# Designing a nanobody against a zinc-ribbon protein

The target is a transposase zinc-ribbon domain-containing protein from Methanocaldococcaceae, possibly just one domain of it.

Target sequence: MSVEVYKLFIPKDEECIEVIRRVRWGNGYICPYCGSKDVVLKGKERRKPYIQRYRCNSCKRHFNDLTGTIFAKKRITLGEMFYIAKNLGNSSINQMSKELGRDYRTVHSFAKEIMELSEKDNLLKKLLEKNWR

Starting nanobody: EVQLVESGGGLVQAGESLRLSCAASGSISGNYVMGWYRQPPGKQREGVAAISPNGQMYYAESVKGRFAISKANAKNTVYLQMNSLRPEDTAVYYCKVLVDGLLYWGQGTQVTVSS

The predicted pose of the binder on its target:
Amino acid sequence: MSVEVYKLFIPKDEECIEVIRRVRWGNGYICPYCGSKDVVLKGKERRKPYIQRYRCNSCKRHFNDLTGTIFAKKRITLGEMFYIAKNLGNSSINQMSKELGRDYRTVHSFAKEIMELSEKDNLLKKLLEKNWR
Amino acid sequence: EVQLVESGGGLVQAGESLRLSCAASGSISGNYVMGWYRQPPGKQREGVAAISPNGQMYYAESVKGRFAISKANAKNTVYLQMNSLRPEDTAVYYCKVLVDGLLYWGQGTQVTVSS
């Protein structure tokens, strides 16, 4: 039953993507490949319809809300990634693995990525702030 | 921005009761989860109790039957009634809130149970 307490605090993917969108695109869309602001919306991802797709008119490349972030193309869910990011100074890898029902190596690998990028990545810095805006 | 203020901690003897409160400042709209976790001396933190947006309550096995969580939605406040306290319940108790994909927690309140 203590597992159920932890599960309630795993953020929903749909809410996490809104946080990411607010941080990344609060001052307008920017192509992660070329830096152009000339970006158009291209609908939603098929399997995760809360994720917005875009196309850059300058370089013609397609991207989504996660492209170029630590959160792209991960086996764990976006909510689980937020959980790890927020609890990393306060819980061991082993404890988080138990809480999420994920194997140790999976959680450890992502936690290491967070620690390596925490001072370099603006999105991650915002997410790691104690009181997010 | 959400700020959490815990209160109600203190020093009590085994078998006594305490009631913790956690008030969320500001306007919180939408569905939120509120709950408590604790960090005993020299140990990892652990979940204690939580209440879901629909009012469903969850407890750690070590506190079932002794602790009761409740909330006052109009006040954005969660309570933890702690009965039949034991020395092993000694910990810093932290309020935790999940709202709109964001986690917040308070500074904690000390609970010390002497034998």

The site combines the target's largely helical N-terminal stretch, including Leu8, Phe9 and Glu15, with the helix bearing Phe82 and Lys86 and the tail around Trp132. Numbering is sequential along each chain rather than by an antibody scheme.

The effect of each substitution is inferred from modelling, so structures and outcomes alike are computed, not measured. Each design is made from and compared with the reference, the best design so far, which at first is the starting nanobody.

## Design 1

Problem: Could Ala50Ile/Tyr58Thr/Leu98Phe/Leu102Phe cost the binder some of its grip?

Solution: Yes, the predicted grip loosens greatly, and the reference stays. In the reference, binder Ala50 (CDR2) and Leu98 (CDR3) rest on target Phe9. Binder Tyr58 lies against target Glu4 and Leu8, and binder Leu102 against target Val19 and Trp132. Larger side chains may crowd Phe9, but the variant has no reliable pose, and no single substitution can be blamed.

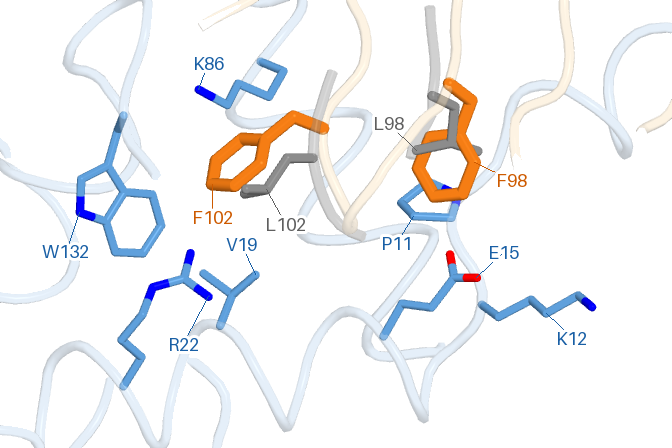
Leu102Phe and Leu98Phe with target Pro11, Val19 and Trp132, showing old side chains in gray, new ones in orange and target residues in blue. Here and below, any dashes link polar atoms that lie close in one sampled model; some don't hold up in repeat predictions, and the text doesn't count them.

## Design 2

Problem: Does Tyr58Glu/Leu103Asp make a better or a worse binder?

Solution: A far better one, by prediction, and it becomes the reference. In CDR2, Glu58 keeps the tyrosine's contacts with target Glu4 and Leu8 and adds Val5. In CDR3, Asp103 gives up the leucine's contact with target Phe9 but stays against Lys86. An acid plausibly suits that positively charged neighbor, although the two substitutions cannot be credited separately.

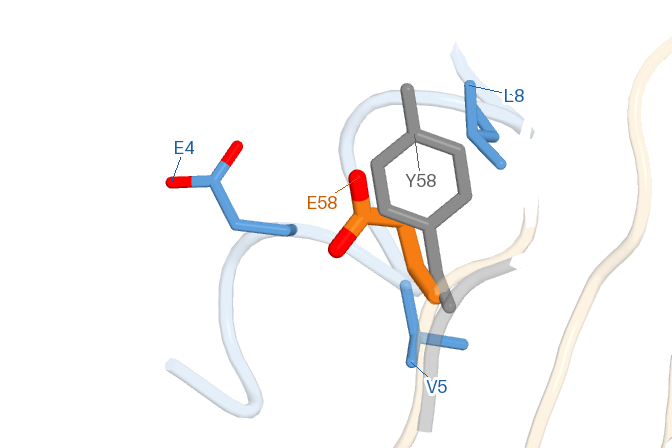
Tyr58Glu with target Glu4, Val5 and Leu8.

## Design 3

Problem: Suppose Glu58Ser is introduced. What happens to binding?

Solution: It is predicted to weaken, so Glu58 stays. Serine hydrogen-bonds to the backbone of target Val3, Glu4 and Val5 and still touches Val5 and Leu8, but no longer packs against Glu4. The longer glutamate may cover this helix better. New hydrogen bonds need not be a gain, since they replace bonds to water.

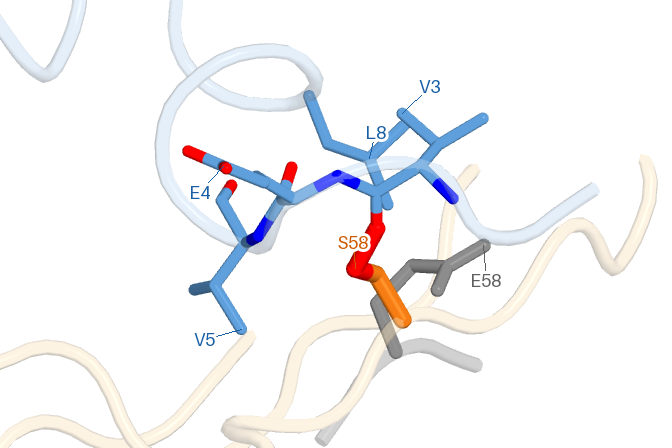
Glu58Ser with target Val3, Glu4, Val5 and Leu8.

## Design 4

Problem: Is Met34Arg worth keeping for binding purposes?

Solution: Not especially; predicted binding hardly changes, and the reference stands. Both methionine and arginine at this CDR1 position only graze target Phe9. The side chain probably points away from the interface, giving the new charge little to do there.

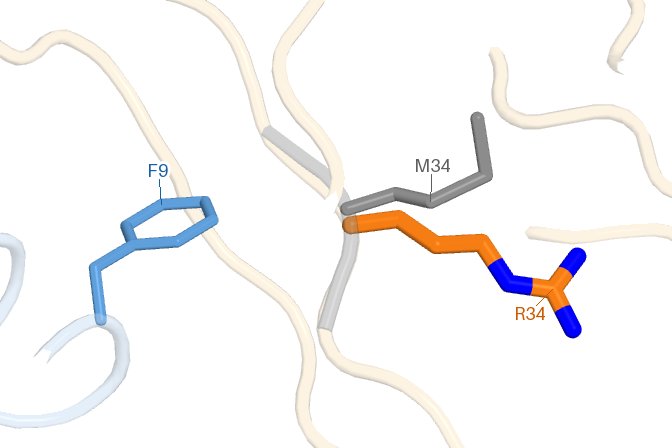
Met34Arg with target Phe9.

## Design 5

Problem: What does Gly35Leu/Gln56Met/Glu58Tyr/Tyr104Phe do to binding?

Solution: It severely impairs predicted binding and is dropped. In the reference, binder Gly35, Gln56 and Tyr104 just brush target Phe9, Leu8 and Trp132, respectively. The variant has no dependable pose. Tyr58 allows one in the starting nanobody, so suspicion falls more on the other substitutions, particularly the bulky leucine replacing glycine beside Phe9.

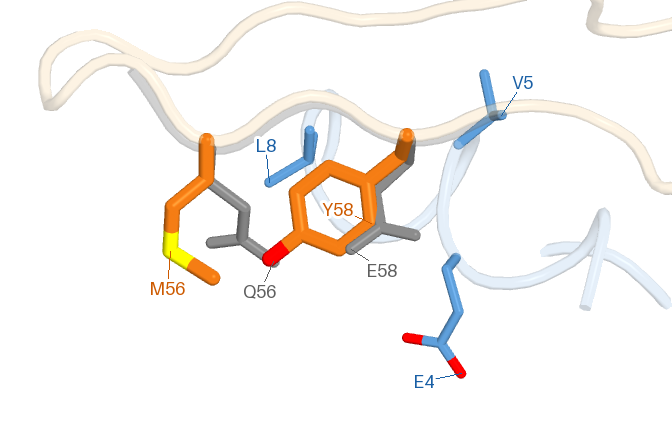
Glu58Tyr and Gln56Met laid onto the earlier design's pose, with target Glu4, Val5 and Leu8.

## Design 6

Problem: Would you expect Gly35Leu/Val97His to help the binder engage the target?

Solution: No, it is predicted to hinder engagement greatly, and the reference holds. Binder Gly35 and Val97 each lightly touch target Phe9 in the reference, and the variant cannot be placed with confidence. Gly35Leu recurs from Design 5, which suggests crowding, but a polar histidine could also disturb the base of CDR3.

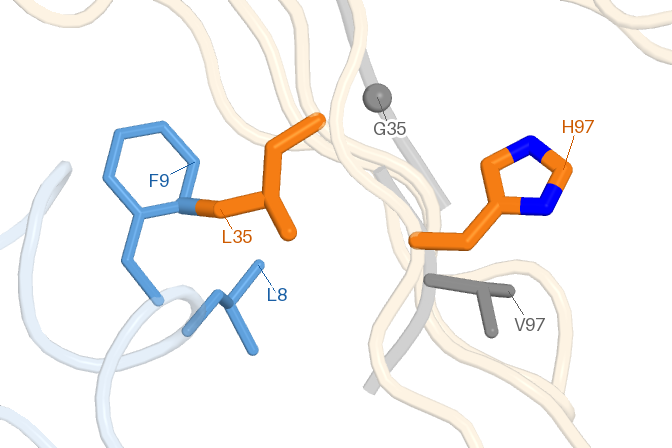
Gly35Leu and Val97His with target Leu8 and Phe9.

## Design 7

Problem: Could Ala50Phe/Gly101Lys loosen the binder's hold?

Solution: Yes, the modelled hold is far weaker, so neither is kept. Binder Ala50 sits against target Leu8 and Phe9, while the backbone of Gly101, in CDR3, hydrogen-bonds to target Glu15. No convincing pose remains. Phenylalanine may be too large for the alanine's space, or lysine may bring a charge into nonpolar surroundings.

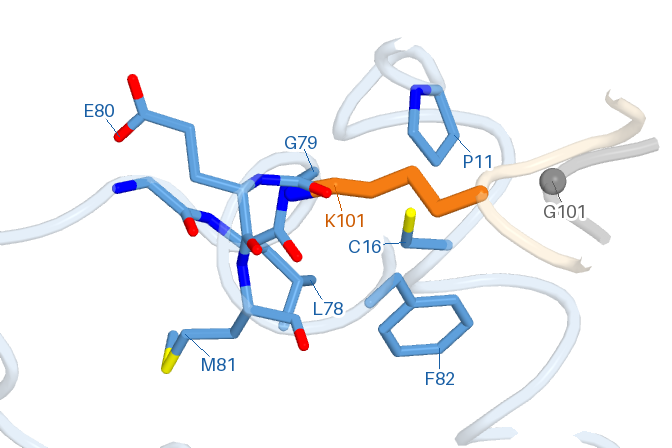
Gly101Lys laid onto the earlier design's pose, with target Pro11, Cys16 and Phe82.

## Design 8

Problem: Is the binder better or worse with Gly101Val?

Solution: Better, according to the prediction, and this is the new reference. Valine nestles among target Pro11, Glu15, Cys16, Val19, Phe82 and Trp132, and its backbone hydrogen-bonds to Lys86 instead of Glu15. A compact, branched side chain apparently fills a mostly hydrophobic pocket that glycine cannot. Elsewhere, binder Gln44 gains contact with target Gln95, and binder Leu102 leaves target Val19.

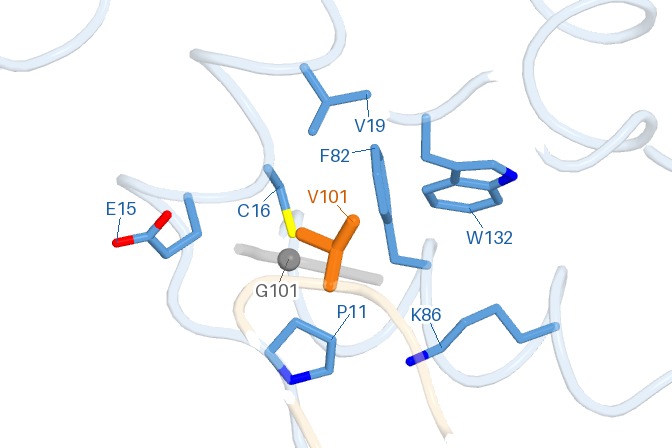
Gly101Val with target Pro11, Glu15, Cys16, Val19, Phe82, Lys86 and Trp132.

## Design 9

Problem: If Val33Thr is introduced, how does binding respond?

Solution: Little change is predicted, and the reference keeps Val33. Threonine, similar in shape to valine, preserves this CDR1 position's packing against target Leu8 and Phe9 and adds a hydrogen bond to the Leu8 backbone. Binder Asp103 meanwhile loses its packing against target Lys86. The new bond may simply repay the cost of burying a hydroxyl.

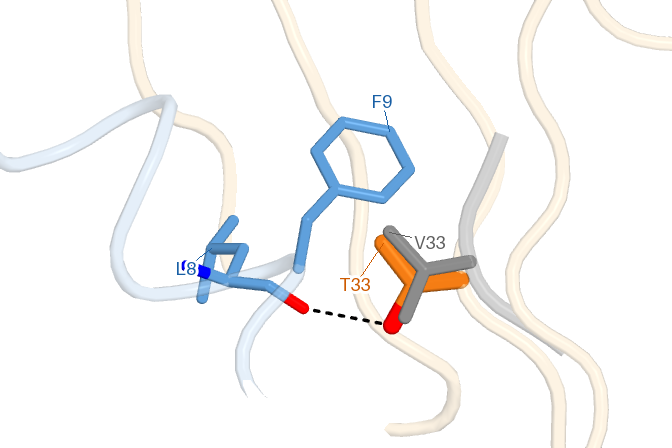
Val33Thr with target Leu8 and Phe9.

## Design 10

Problem: Would Ile51Leu/Tyr59Ile/Leu98Trp/Val99Tyr be worth adopting?

Solution: No, predicted binding declines steeply, and the reference remains. Binder Leu98 lies against target Phe9 and Pro11, whereas Ile51, Tyr59 and Val99 only skim target Leu8, Val5 and Arg133, respectively. The variant lacks a trustworthy pose. As in Design 1, an aromatic ring at position 98 may not fit, but neither design tests this alone.

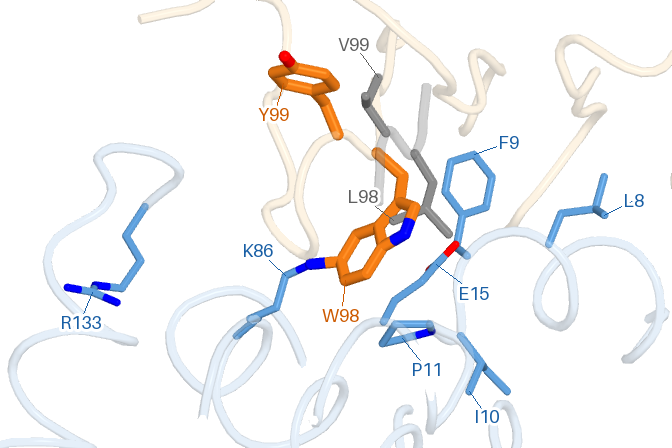
Leu98Trp and Val99Tyr with target Phe9, Pro11 and Arg133.

## Design 11

Problem: How does Val33Ala/Gln56Lys/Met57Thr/Asp100Asn affect binding?

Solution: Predicted binding is greatly impaired, so the set is discarded. Alanine has less surface than Val33 to offer target Leu8 and Phe9, while binder positions 56 and 57 have little or no target contact. Asp100Asn removes a negative charge near target Glu15, which might seem helpful. Without a reliable pose, the individual effects remain unresolved.

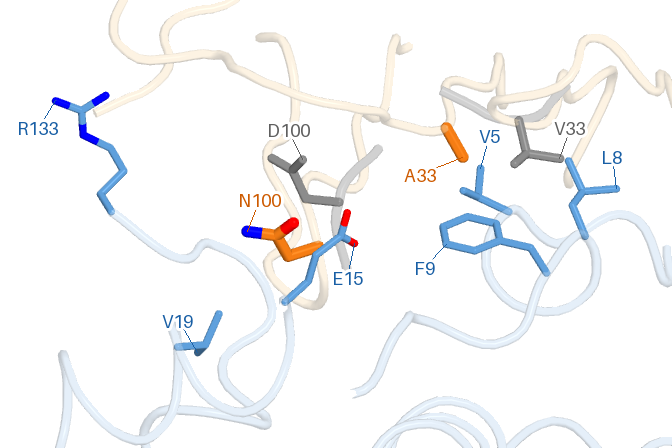
Asp100Asn and Val33Ala with target Leu8, Phe9 and Glu15.

## Design 12

Problem: Should Val33Ala/Gln56Glu/Asp100Gly/Val101Ala help the binder engage?

Solution: No, modelled engagement is much poorer, and the reference is unchanged. The two alanines trim binder side chains that meet target Leu8 and Phe9 and the Phe82 pocket, and glycine may make CDR3 more flexible. No credible pose emerges. Like Design 11, this design loses both Val33 and Asp100, so either could matter.

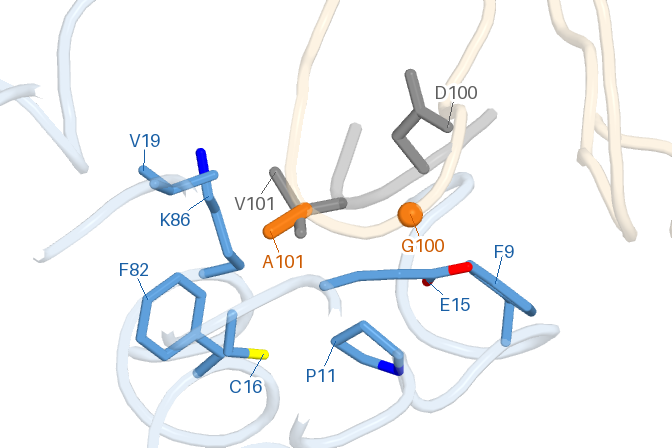
Val101Ala and Asp100Gly with target Pro11, Glu15, Val19 and Phe82.

## Design 13

Problem: Could Gly35Ser cost the binder any grip?

Solution: Yes, a great deal in the prediction, so Gly35 stays. The glycine makes only glancing contact with target Phe9, yet serine alone is enough to leave the pose uncertain. Together with Designs 5 and 6, this suggests that glycine leaves room for the Phe9 ring and that even a small side chain intrudes.

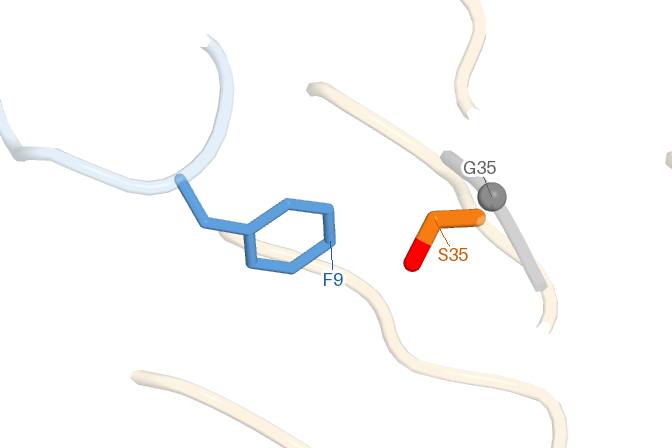
Gly35Ser with target Phe9.

## Design 14

Problem: Does Gln56Glu/Val101Ala yield a better or a worse binder?

Solution: A worse one, as modelled, and it is not kept. Binder position 56 still only grazes target Leu8. Ala101 touches target Glu15, Cys16 and Phe82 but loses Pro11, Val19 and Trp132, and its backbone hydrogen bond returns from Lys86 to Glu15. Binder Asp103 also loses its salt bridge to target Lys86. An underfilled pocket is the likelier cause, though Glu56 may contribute.

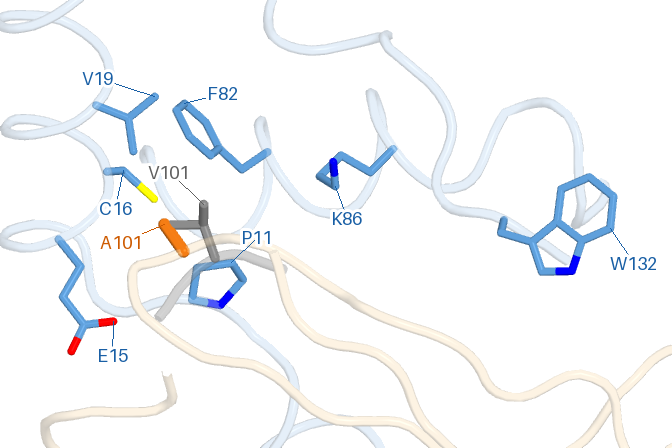
Val101Ala with target Pro11, Glu15, Cys16, Val19, Phe82 and Trp132.

## Design 15

Problem: Suppose the binder carries Val33Thr/Asn54Gly/Met57Thr/Leu102Val. What happens to binding?

Solution: Predicted binding stays about the same, as does the choice of reference. Thr33 again hydrogen-bonds to the backbone of target Leu8, and binder positions 54 and 57 make no lasting contact. Val102 gives up the leucine's packing against target Trp132 and just brushes Asn131, while binder Gln44 leaves target Gln95. These lost contacts seem dispensable, unless another substitution compensates.

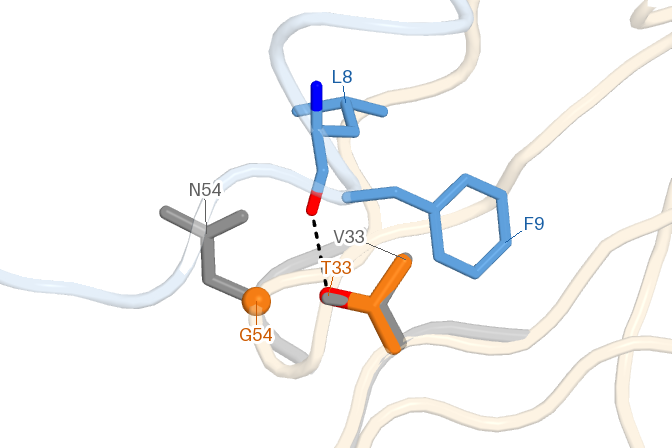
Val33Thr and Asn54Gly with target Leu8 and Phe9.

## Design 16

Problem: If Tyr32Ser/Val33Thr/Pro53Ser/Gln56Lys is adopted, is it worth keeping?

Solution: Yes, predicted binding improves, and it becomes the reference. Thr33 bonds to the backbone of target Leu8 as before. Binder positions 32 and 53 stay clear of the target, and Lys56 only skims Leu8. Elsewhere, binder Glu1 gains a salt bridge to target Arg133, and binder Asn31 a hydrogen bond to target Glu15. Packing is lost between binder Gln44 and target Gln95, and between binder Asp103 and target Lys86, although their salt bridge remains. Val33Thr alone makes little difference, so the combination may reposition the loops; the substituted residues' own contacts do not explain the gain.

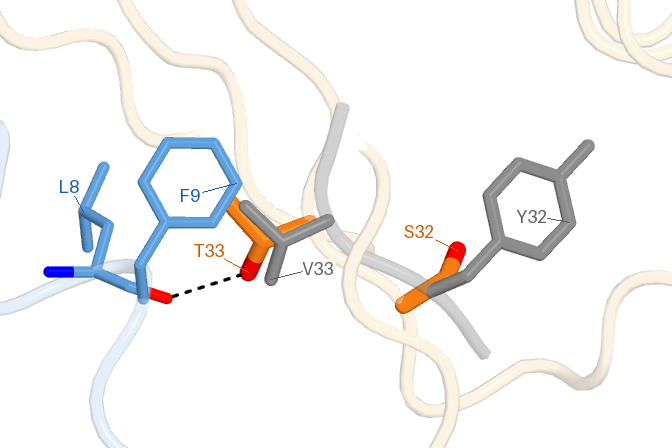
Val33Thr and Tyr32Ser with target Leu8 and Phe9.

## What this target wants

Design 16 is the overall best, with a confidently modelled interface and far better predicted binding than the start. It carries Tyr32Ser/Val33Thr/Pro53Ser/Gln56Lys/Tyr58Glu/Gly101Val/Leu103Asp.

Final nanobody: EVQLVESGGGLVQAGESLRLSCAASGSISGNSTMGWYRQPPGKQREGVAAISSNGKMEYAESVKGRFAISKANAKNTVYLQMNSLRPEDTAVYYCKVLVDVLDYWGQGTQVTVSS

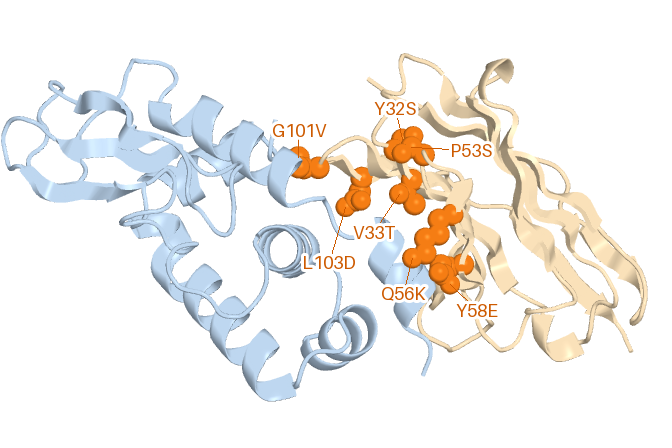
The whole final complex, with the target pale blue, the binder pale orange and side chains that differ from the start as orange spheres.

The predictions favor a close fit around target Leu8 and Phe9. On the binder, this means glycine at 35, valine or threonine at 33, and keeping Ala50 and Leu98, with Tyr37 and Lys96 also meeting Phe9. They favor valine at binder position 101 for the pocket lined by target Pro11, Cys16, Val19 and Phe82. They also favor the pairing of binder Glu58, along the target's first helix, with Asp103, opposite target Lys86.

The clearest thing to avoid is a side chain at binder position 35. Serine at 58 also lowers predicted binding. Bulk at 50 or 98, alanine at 33 or 101, lysine at 101 and replacement of Asp100 all call for caution, though each appears only alongside other substitutions.